The target is a DUF6916 domain-containing protein from Pseudomonadota.

Target sequence: MTTELTLDLFSPLVGQPFALDGAPEGPGLELVEATALPAQPAAPRHTPFSLVFRAADATGLAQGMARLHHARLGPVELFLVPVGQDAAGRYFQALFN

Starting antibody Fv, numbered sequentially along each chain, with its residues marked VH or VL below: VH: EVQLQQSGPELVKPGASVKMSCKASGYNFTDDYMHWVKQKPGQGLEWIGFILVIADFIKYNEKFKGKATLTSDKSSSTAYMELSSLTSKDSAVYYCAREPASSLSDMYWGQGTTLTVSS VL: DVLMTQTPLSLPVSLGDQASISCRSSQSLLYGYYLTLLEWYLQKPGQSPKLLIYKASKRFSGVPDRFSGSGSGTDFTLKISRVEAEDLGVYYCFQVVQPPLTFGGGTKLEIK

In silico complex, binder last:
Amino acid sequence: MTTELTLDLFSPLVGQPFALDGAPEGPGLELVEATALPAQPAAPRHTPFSLVFRAADATGLAQGMARLHHARLGPVELFLVPVGQDAAGRYFQALFN
Amino acid sequence: EVQLQQSGPELVKPGASVKMSCKASGYNFTDDYMHWVKQKPGQGLEWIGFILVIADFIKYNEKFKGKATLTSDKSSSTAYMELSSLTSKDSAVYYCAREPASSLSDMYWGQGTTLTVSS
Amino acid sequence: DVLMTQTPLSLPVSLGDQASISCRSSQSLLYGYYLTLLEWYLQKPGQSPKLLIYKASKRFSGVPDRFSGSGSGTDFTLKISRVEAEDLGVYYCFQVVQPPLTFGGGTKLEIK
């Protein structure tokens, strides 16, 4: 029994909302992409991966550690980096190496 | 069409273990949560835990840690629950229920497995 | 843990009556800004529970429109506009916001 975050925990959840911890009635983040990354020579033997979230209203959300919550995974702490925006919202990436 | 076929009734003695099964068809077994629920005769429903099959990610209700063990076999699309150190308090109907990971609700339930623990 | 309290425990009715069942949660079932993760089930004698209402107010496929769910936050209601014989059984509310997932104690809908 492990709490290690893996791609397989997230890939079924693409399209699902994640709540910001402490903001149950505020805007959530939608997981829009969960993608395997190429293995890196110096990395551990696990599969590296990328998650991309979209926030429709993210005016206060900055680069840094964010505590998210998913109804089944529970609390998840992710380091989010802004990576773009469009008419649907602002996009944030979390990398796992 | 989603179908969950649970294993047949079990009559066991106190102190034994039992492993019951839930065979799934009609959906992608690996991408979904499988929940287990207990119902004592004439009583309400109690959530035991779930497994997300693709990730082998398991959560238990604290009341059932050490009592229940959830596993799955992807090749046969079958989820299992083992109950250990059985007592008469474990006599109940046990349900499996599939929840799509793409949805935060919408469970489909099996027909139940009756467990009777008696000496 | 989220405590789910249903009232009444037993609801005697005549066929054709309106029935109303209450469910109260110990904390809000709001999730991700806009979802309310509350379900209603009917369990008929000798059967597994069957989903009636999800997300507090949405009828599951094939559920007659005489069933309606309402409420938000911590207070929820299931209404049956005209009770039919096939509606008799035990009704459960169920929160699916967070583990441990928890059920209400049940409401038995029965003939007077």

All structures and binding effects described here come from computer modelling, not from experiment.

## Mutant 1

What do VH L52I and S102G do to the starting design, our first reference? The mutant is predicted to bind more weakly. VH Leu52 in CDR-H2 rests against the target's Pro12, whereas isoleucine only grazes Leu9 and Leu73. Branching nearer the backbone may fit this spot less well. VH Gly102 keeps the backbone hydrogen bond to Gln16, but VH Lys59 loses its bonds to the target's backbone.

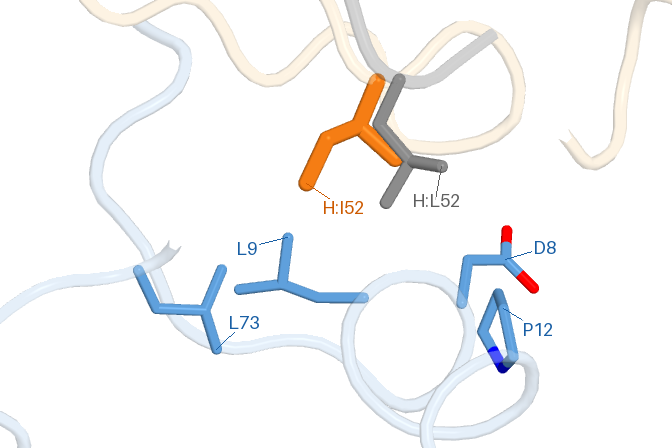
VH L52I near the target's Asp8, Leu9, Pro12 and Leu73, with the old side chain gray, the new one orange and target residues blue. These views use one predicted model apiece and draw its polar contacts as dashes; the text counts only contacts that most of the models share.

## Mutant 2

How does VH E99Y fare alongside VL V96D? Predicted affinity decreases sharply. VH Glu99 in CDR-H3 forms a salt bridge with the target's Arg72, which tyrosine can only lean against. In CDR-L3, VL Asp96 makes its own bridge to Arg72, replacing valine's backbone hydrogen bond. The new charge pair apparently cannot stand in for the old arrangement.

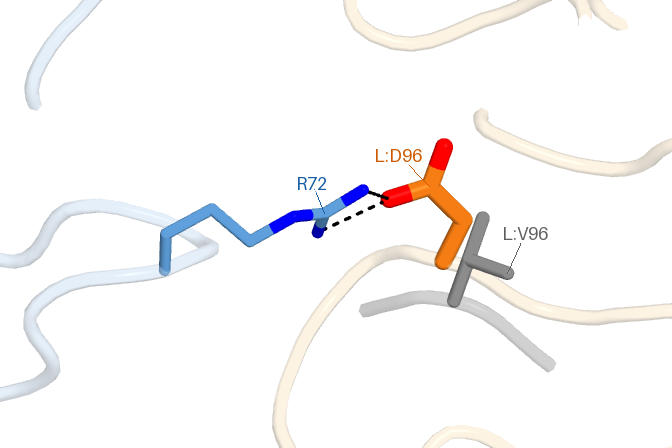
VL V96D beside the target's Arg72.

## Mutant 3

What happens with VH A55L plus VL L30K, G32R and Q98T? The calculation strongly disfavors them. In the reference, VH Ala55 sits against the target's Asp8 and Leu9, VL Leu30 and Gly32 skim the loop around Pro24, and VL Gln98 brushes Ala71. The mutant has no reliable modelled pose. Crowding at the formerly small residues is plausible, but cannot be confirmed.

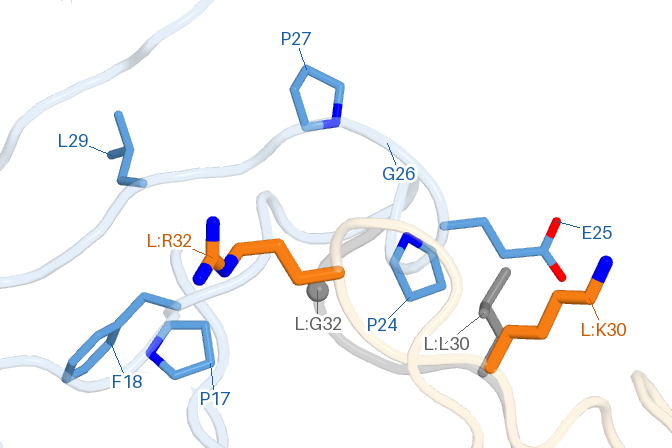
VL G32R and L30K by the target's Pro17, Phe18 and Pro24 to Pro27.

## Mutant 4

What is the effect of VH I54Y, A55T and F57Y with VL P99I? The result is a predicted loss. VH Ile54 and Ala55 lie against the target's helix at Asp8 and Leu9, and neither larger, more polar replacement holds a steady contact. VH Leu52 also leaves Pro12. VH Tyr57 adds a contact with Thr3 and a hydrogen bond to the Leu73 backbone, and VL Ile99 reaches Arg72, but these seem not to offset the poorer helix fit.

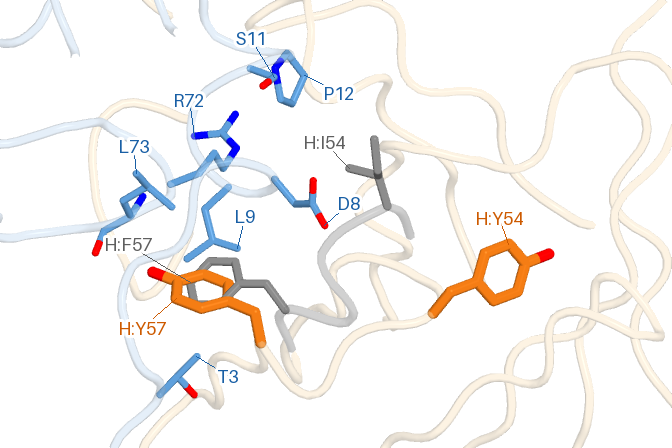
VH F57Y and I54Y around the target's Thr3, Asp8, Leu9, Pro12 and Leu73.

## Mutant 5

Where do VH Y33W and L52E lead? This pair is predicted to be very harmful. VH Trp33 in CDR-H1 keeps tyrosine's contact with the target's Arg72 and also reaches Leu13. VH Glu52 gives up Pro12 and lies against Leu9. A charge on that nonpolar surface could be costly, although the bulkier tryptophan may share the responsibility.

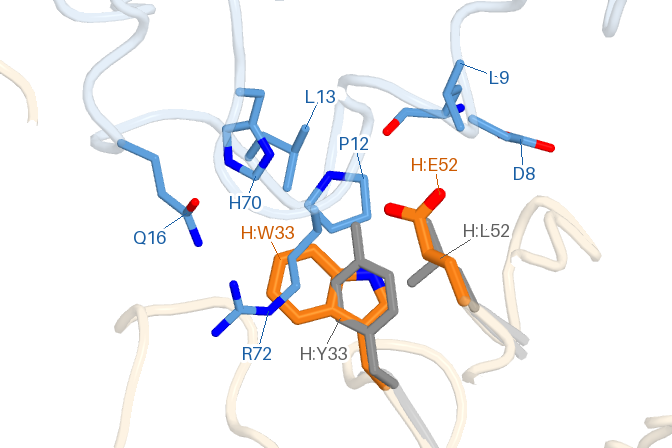
VH Y33W and L52E near the target's Leu9, Pro12, Leu13 and Arg72.

## Mutant 6

How does the design respond to VH E99D and VL Y34F? Predicted affinity is essentially unchanged, and the reference stays. Though shorter than glutamate, VH Asp99 still forms the salt bridge with the target's Arg72, suggesting that charge matters more here than exact length. VL residue 34 has no steady target contact with or without its hydroxyl.

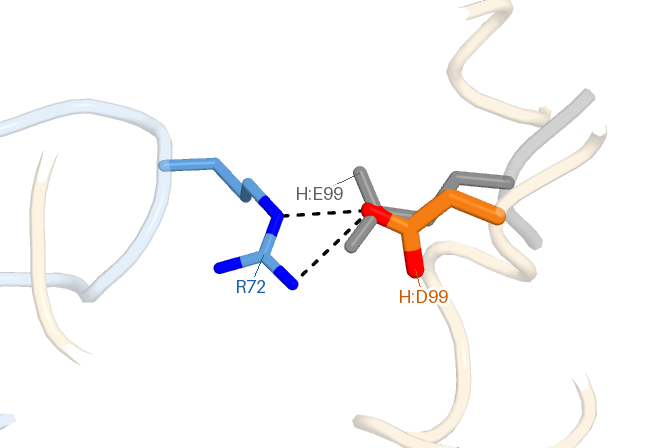
VH E99D beside the target's Arg72.

## Mutant 7

What follows from VL L30N and G32A? The mutant is predicted to bind more tightly and becomes the reference. The old CDR-L1 residues only skimmed the target. Now VL Asn30 lies against Glu25, while VL Ala32 meets Ala19 and makes a backbone hydrogen bond with Pro24. Neighboring VL Tyr33 gains backbone bonds with Gly26 and Pro27. A polar group near the glutamate and a methyl group that restricts backbone motion may together seat the loop better.

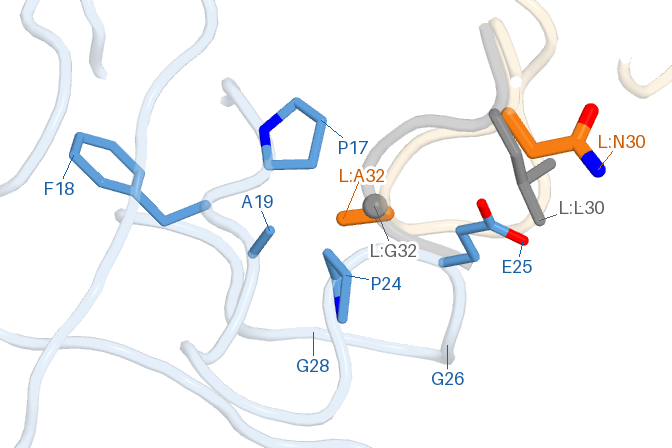
VL G32A and L30N near the target's Ala19, Pro24, Glu25 and Gly26.

## Mutant 8

What comes of VH K59W with VL Y34F, V96W and P99Y? They bring a large predicted loss, and no dependable pose emerges. In the reference, VH Lys59 hydrogen bonds to the backbone of the target's Arg72 and Leu73, VL Val96 bonds to Arg72, and VL Pro99 lies close by. Large rings may overcrowd this area. VL Tyr34 now touches Gly26 and Pro27, so its earlier tolerance of phenylalanine need not carry over.

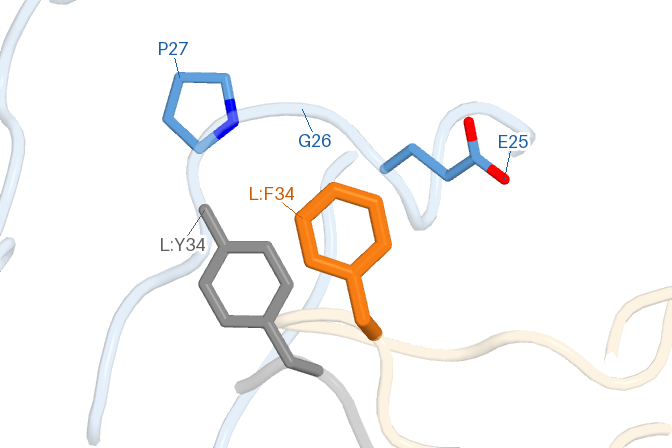
VL Y34F by the target's Glu25, Gly26 and Pro27.

## Mutant 9

How do VH I54W and E99S compare with the reference? Binding is predicted to be much weaker, and the model cannot place the mutant with confidence. Serine lacks the charge that pairs VH Glu99 with the target's Arg72. Tryptophan is far bulkier than VH Ile54, which fits against Asp8 and Pro12. Either change could account for the result.

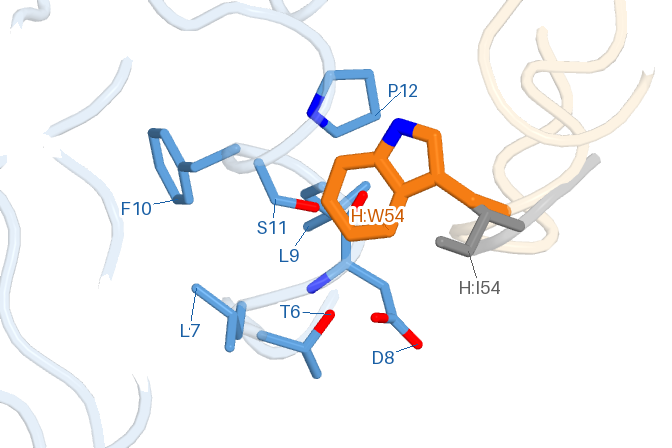
VH I54W laid onto the reference pose, beside the target's Thr6 to Pro12.

## Mutant 10

What does pairing VH F57Y with VL Y33G do? It is predicted to be harmless, and the reference is unchanged. VH Tyr57 covers the target's Thr3, Leu9 and Leu73 just as phenylalanine does. VL Gly33 loses the ring's contacts with Pro17, Pro27 and Glu30, but bonds backbone to backbone with Glu25 and Gly26. VL Ser28 and Asn30 gain contacts with Glu25, so the loop may compensate for the missing ring.

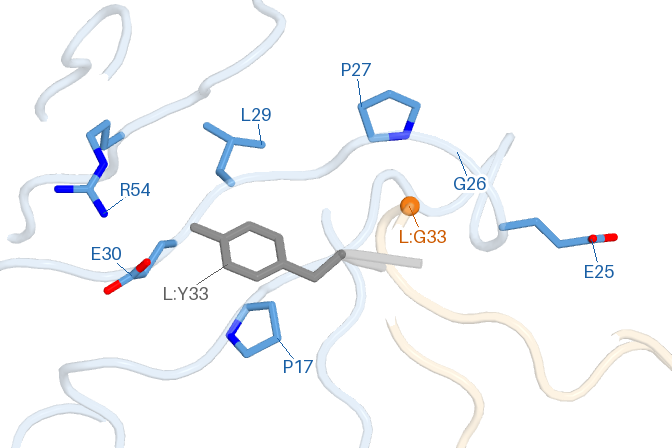
VL Y33G near the target's Pro17, Glu25, Gly26, Pro27 and Glu30.

## Mutant 11

What about VH F57Y and S103T with VL A32G and L37I? Predicted affinity decreases. Back as glycine, VL residue 32 loses its hold on the target's Ala19 and its bond to Pro24, which supports a role for alanine without isolating it. VH Tyr57 keeps the same partners, VH Thr103 grazes Gln16 as serine does, and VL Ile37 loses a faint contact with Ala71. Hydrogen bonds from VH Lys59 and Ser102 also disappear.

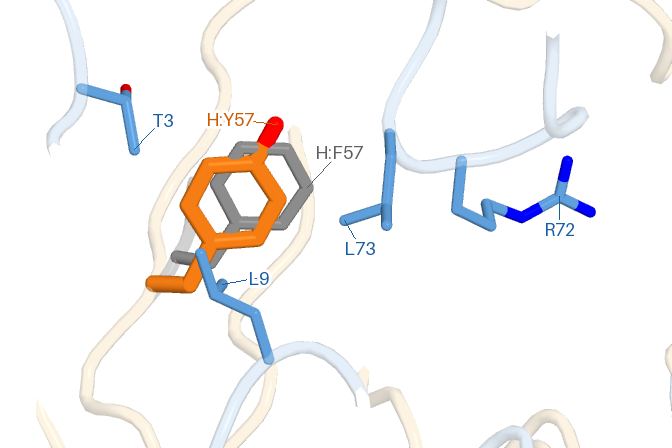
VH F57Y among the target's Thr3, Leu9, Arg72 and Leu73.

## Mutant 12

How does VH F57Y behave with VL Y33N? The calculation shows no real preference, so the reference stands. VH Tyr57 again matches phenylalanine's contacts. VL Asn33 retains only the backbone bond with the target's Gly26, again suggesting that the ring is dispensable. VH Lys59 and Ser102 lose their hydrogen bonds here too, and the contacts do not explain why so many losses cost so little.

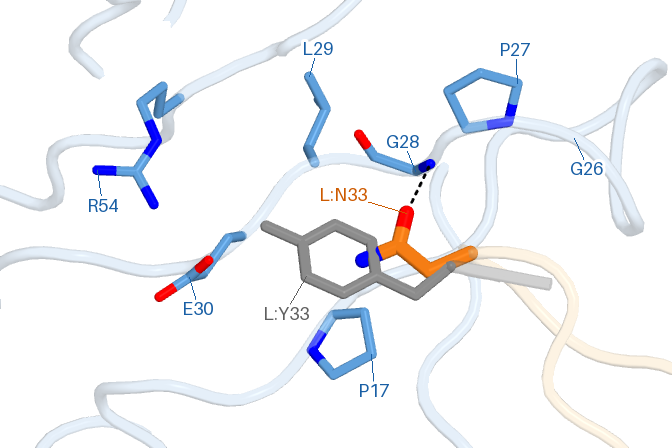
VL Y33N near the target's Pro17, Gly26, Pro27 and Glu30.

## Mutant 13

What results from VH F50E with VL Y31F, A32T and Y33M? The combination is disfavored by the calculation. VH Glu50 trades ring packing on the target's Arg72 for a salt bridge. VL Phe31 touches more residues, but lacks the hydroxyl with which tyrosine can bond to the backbone of Pro17, His69 and Ala71. VL Thr32 leaves Ala19 and Pro24 for Pro27, while VL Met33 keeps the Gly26 bond. The lost hydrogen bonds may outweigh the added contacts.

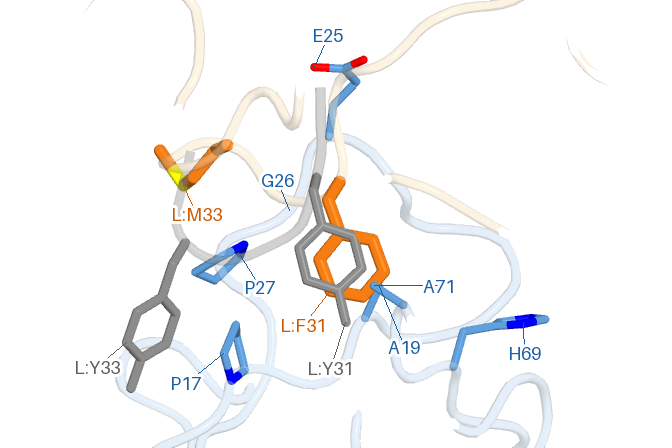
VL Y31F and Y33M near the target's Pro17, Gly26, Pro27, His69 and Ala71.

## Mutant 14

What do VH Y33F, I54L, S102N and S103K produce? They give a predicted gain, and this mutant becomes the reference. VH Phe33 keeps the target's Arg72 and adds Leu13, a nonpolar neighbor that may suit a ring without a hydroxyl. VH Leu54 preserves the contacts with Asp8 and Pro12. In CDR-H3, the backbone bond to Gln16 passes from VH residue 102 to VH Lys103, leaving VH Asn102 only lightly engaged. No single change can be credited.

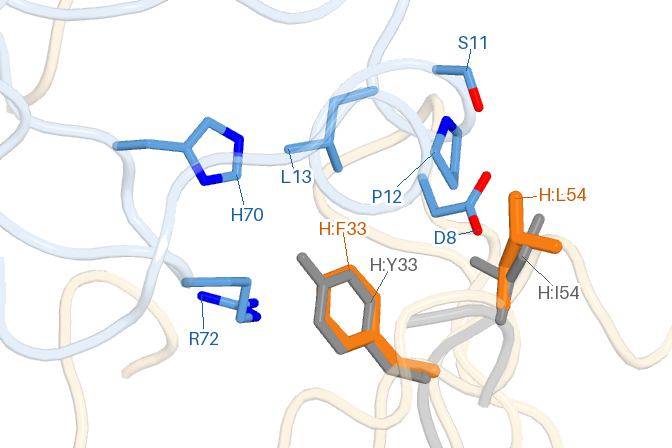
VH I54L and Y33F by the target's Asp8, Pro12, Leu13 and Arg72.

## Mutant 15

How do VH F50D and A101I fare with VL Y31W and Q98W? The mutant is predicted to bind far more weakly. VH Asp50 hardly reaches the target's Arg72, where phenylalanine made close contact. VH Ile101 stays on Pro12 but loses alanine's backbone bond to Gln16. VL Trp31 bonds to His69 but forfeits tyrosine's backbone bonds, and VL Trp98 newly meets Pro24 and His69. Extra bulk again seems a poor substitute for well-placed hydrogen bonds.

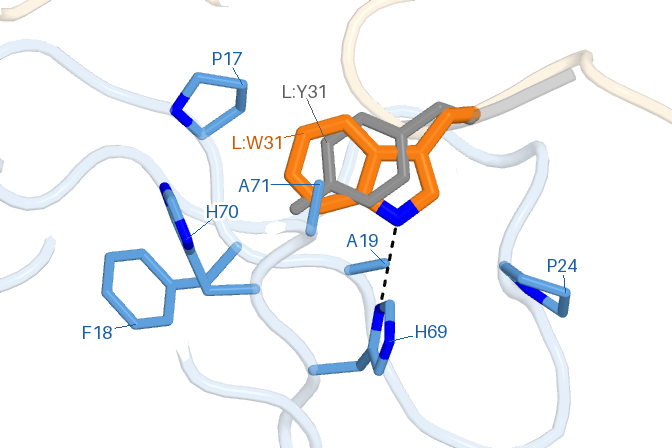
VL Y31W among the target's Pro17, Ala19, His69, His70 and Ala71.

## Mutant 16

What is the effect of VL Y33F and P99T? The pair is predicted to be neutral and is not carried forward. VL Phe33 still lies against the target's Pro17, Gly28 and Leu29, though the hydrogen bonds to Gly26 and Glu30 are gone. VL Thr99, like proline, only brushes Ala71 and Arg72. Both positions appear to allow some variation.

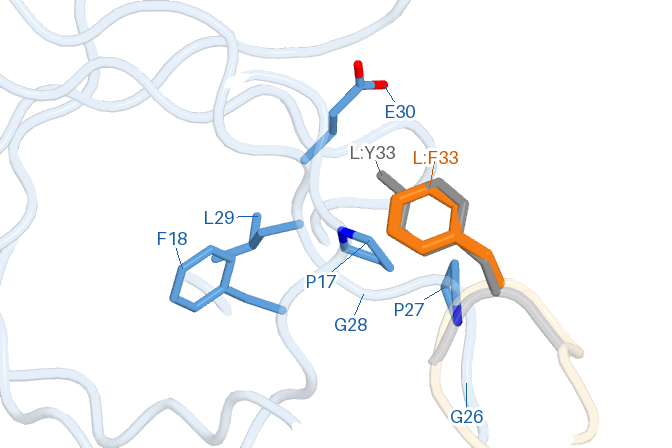
VL Y33F near the target's Pro17 and Gly26 to Glu30.

## The best design

Mutant 14 is the best overall, carrying VL L30N and G32A with VH Y33F, I54L, S102N and S103K. It has a confidently modelled interface and is predicted to bind much more tightly than the starting design.

Its sequence is: VH: EVQLQQSGPELVKPGASVKMSCKASGYNFTDDFMHWVKQKPGQGLEWIGFILVLADFIKYNEKFKGKATLTSDKSSSTAYMELSSLTSKDSAVYYCAREPANKLSDMYWGQGTTLTVSS VL: DVLMTQTPLSLPVSLGDQASISCRSSQSLNYAYYLTLLEWYLQKPGQSPKLLIYKASKRFSGVPDRFSGSGSGTDFTLKISRVEAEDLGVYYCFQVVQPPLTFGGGTKLEIK

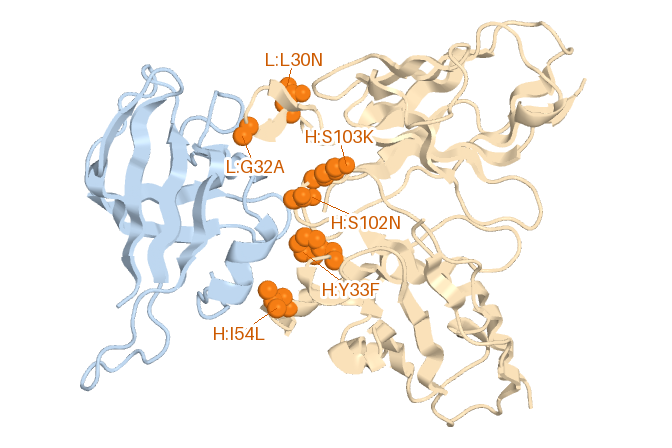
The final complex, with the target pale blue, the binder pale orange and side chains that differ from the start as orange spheres.

## What this target wants

Most changes come in groups, so these preferences are inferences. Around the target's Arg72, the predictions favor an acid at VH 99, either glutamate or aspartate, with phenylalanines at VH 33 and 50 and valine at VL 96. Every mutant that removes that acid, or places one at VH 50 or VL 96, shows a predicted loss.

Against the target's helix from Asp8 to Leu13, they favor modest nonpolar side chains: leucine at VH 52, leucine or isoleucine at VH 54, and alanine at VH 55 and 101. VH 57 accepts phenylalanine or tyrosine, and CDR-H3 reaches Gln16 through backbone hydrogen bonds.

In CDR-L1, they favor asparagine at VL 30 beside Glu25, tyrosine at VL 31 to bond with the target's backbone, and alanine at VL 32 against Ala19. VL 33 is permissive. The calculations argue against large rings at VH 54 or crowded around Arg72, a charge at VH 52, and trading the VL Tyr31 hydroxyl for more packing.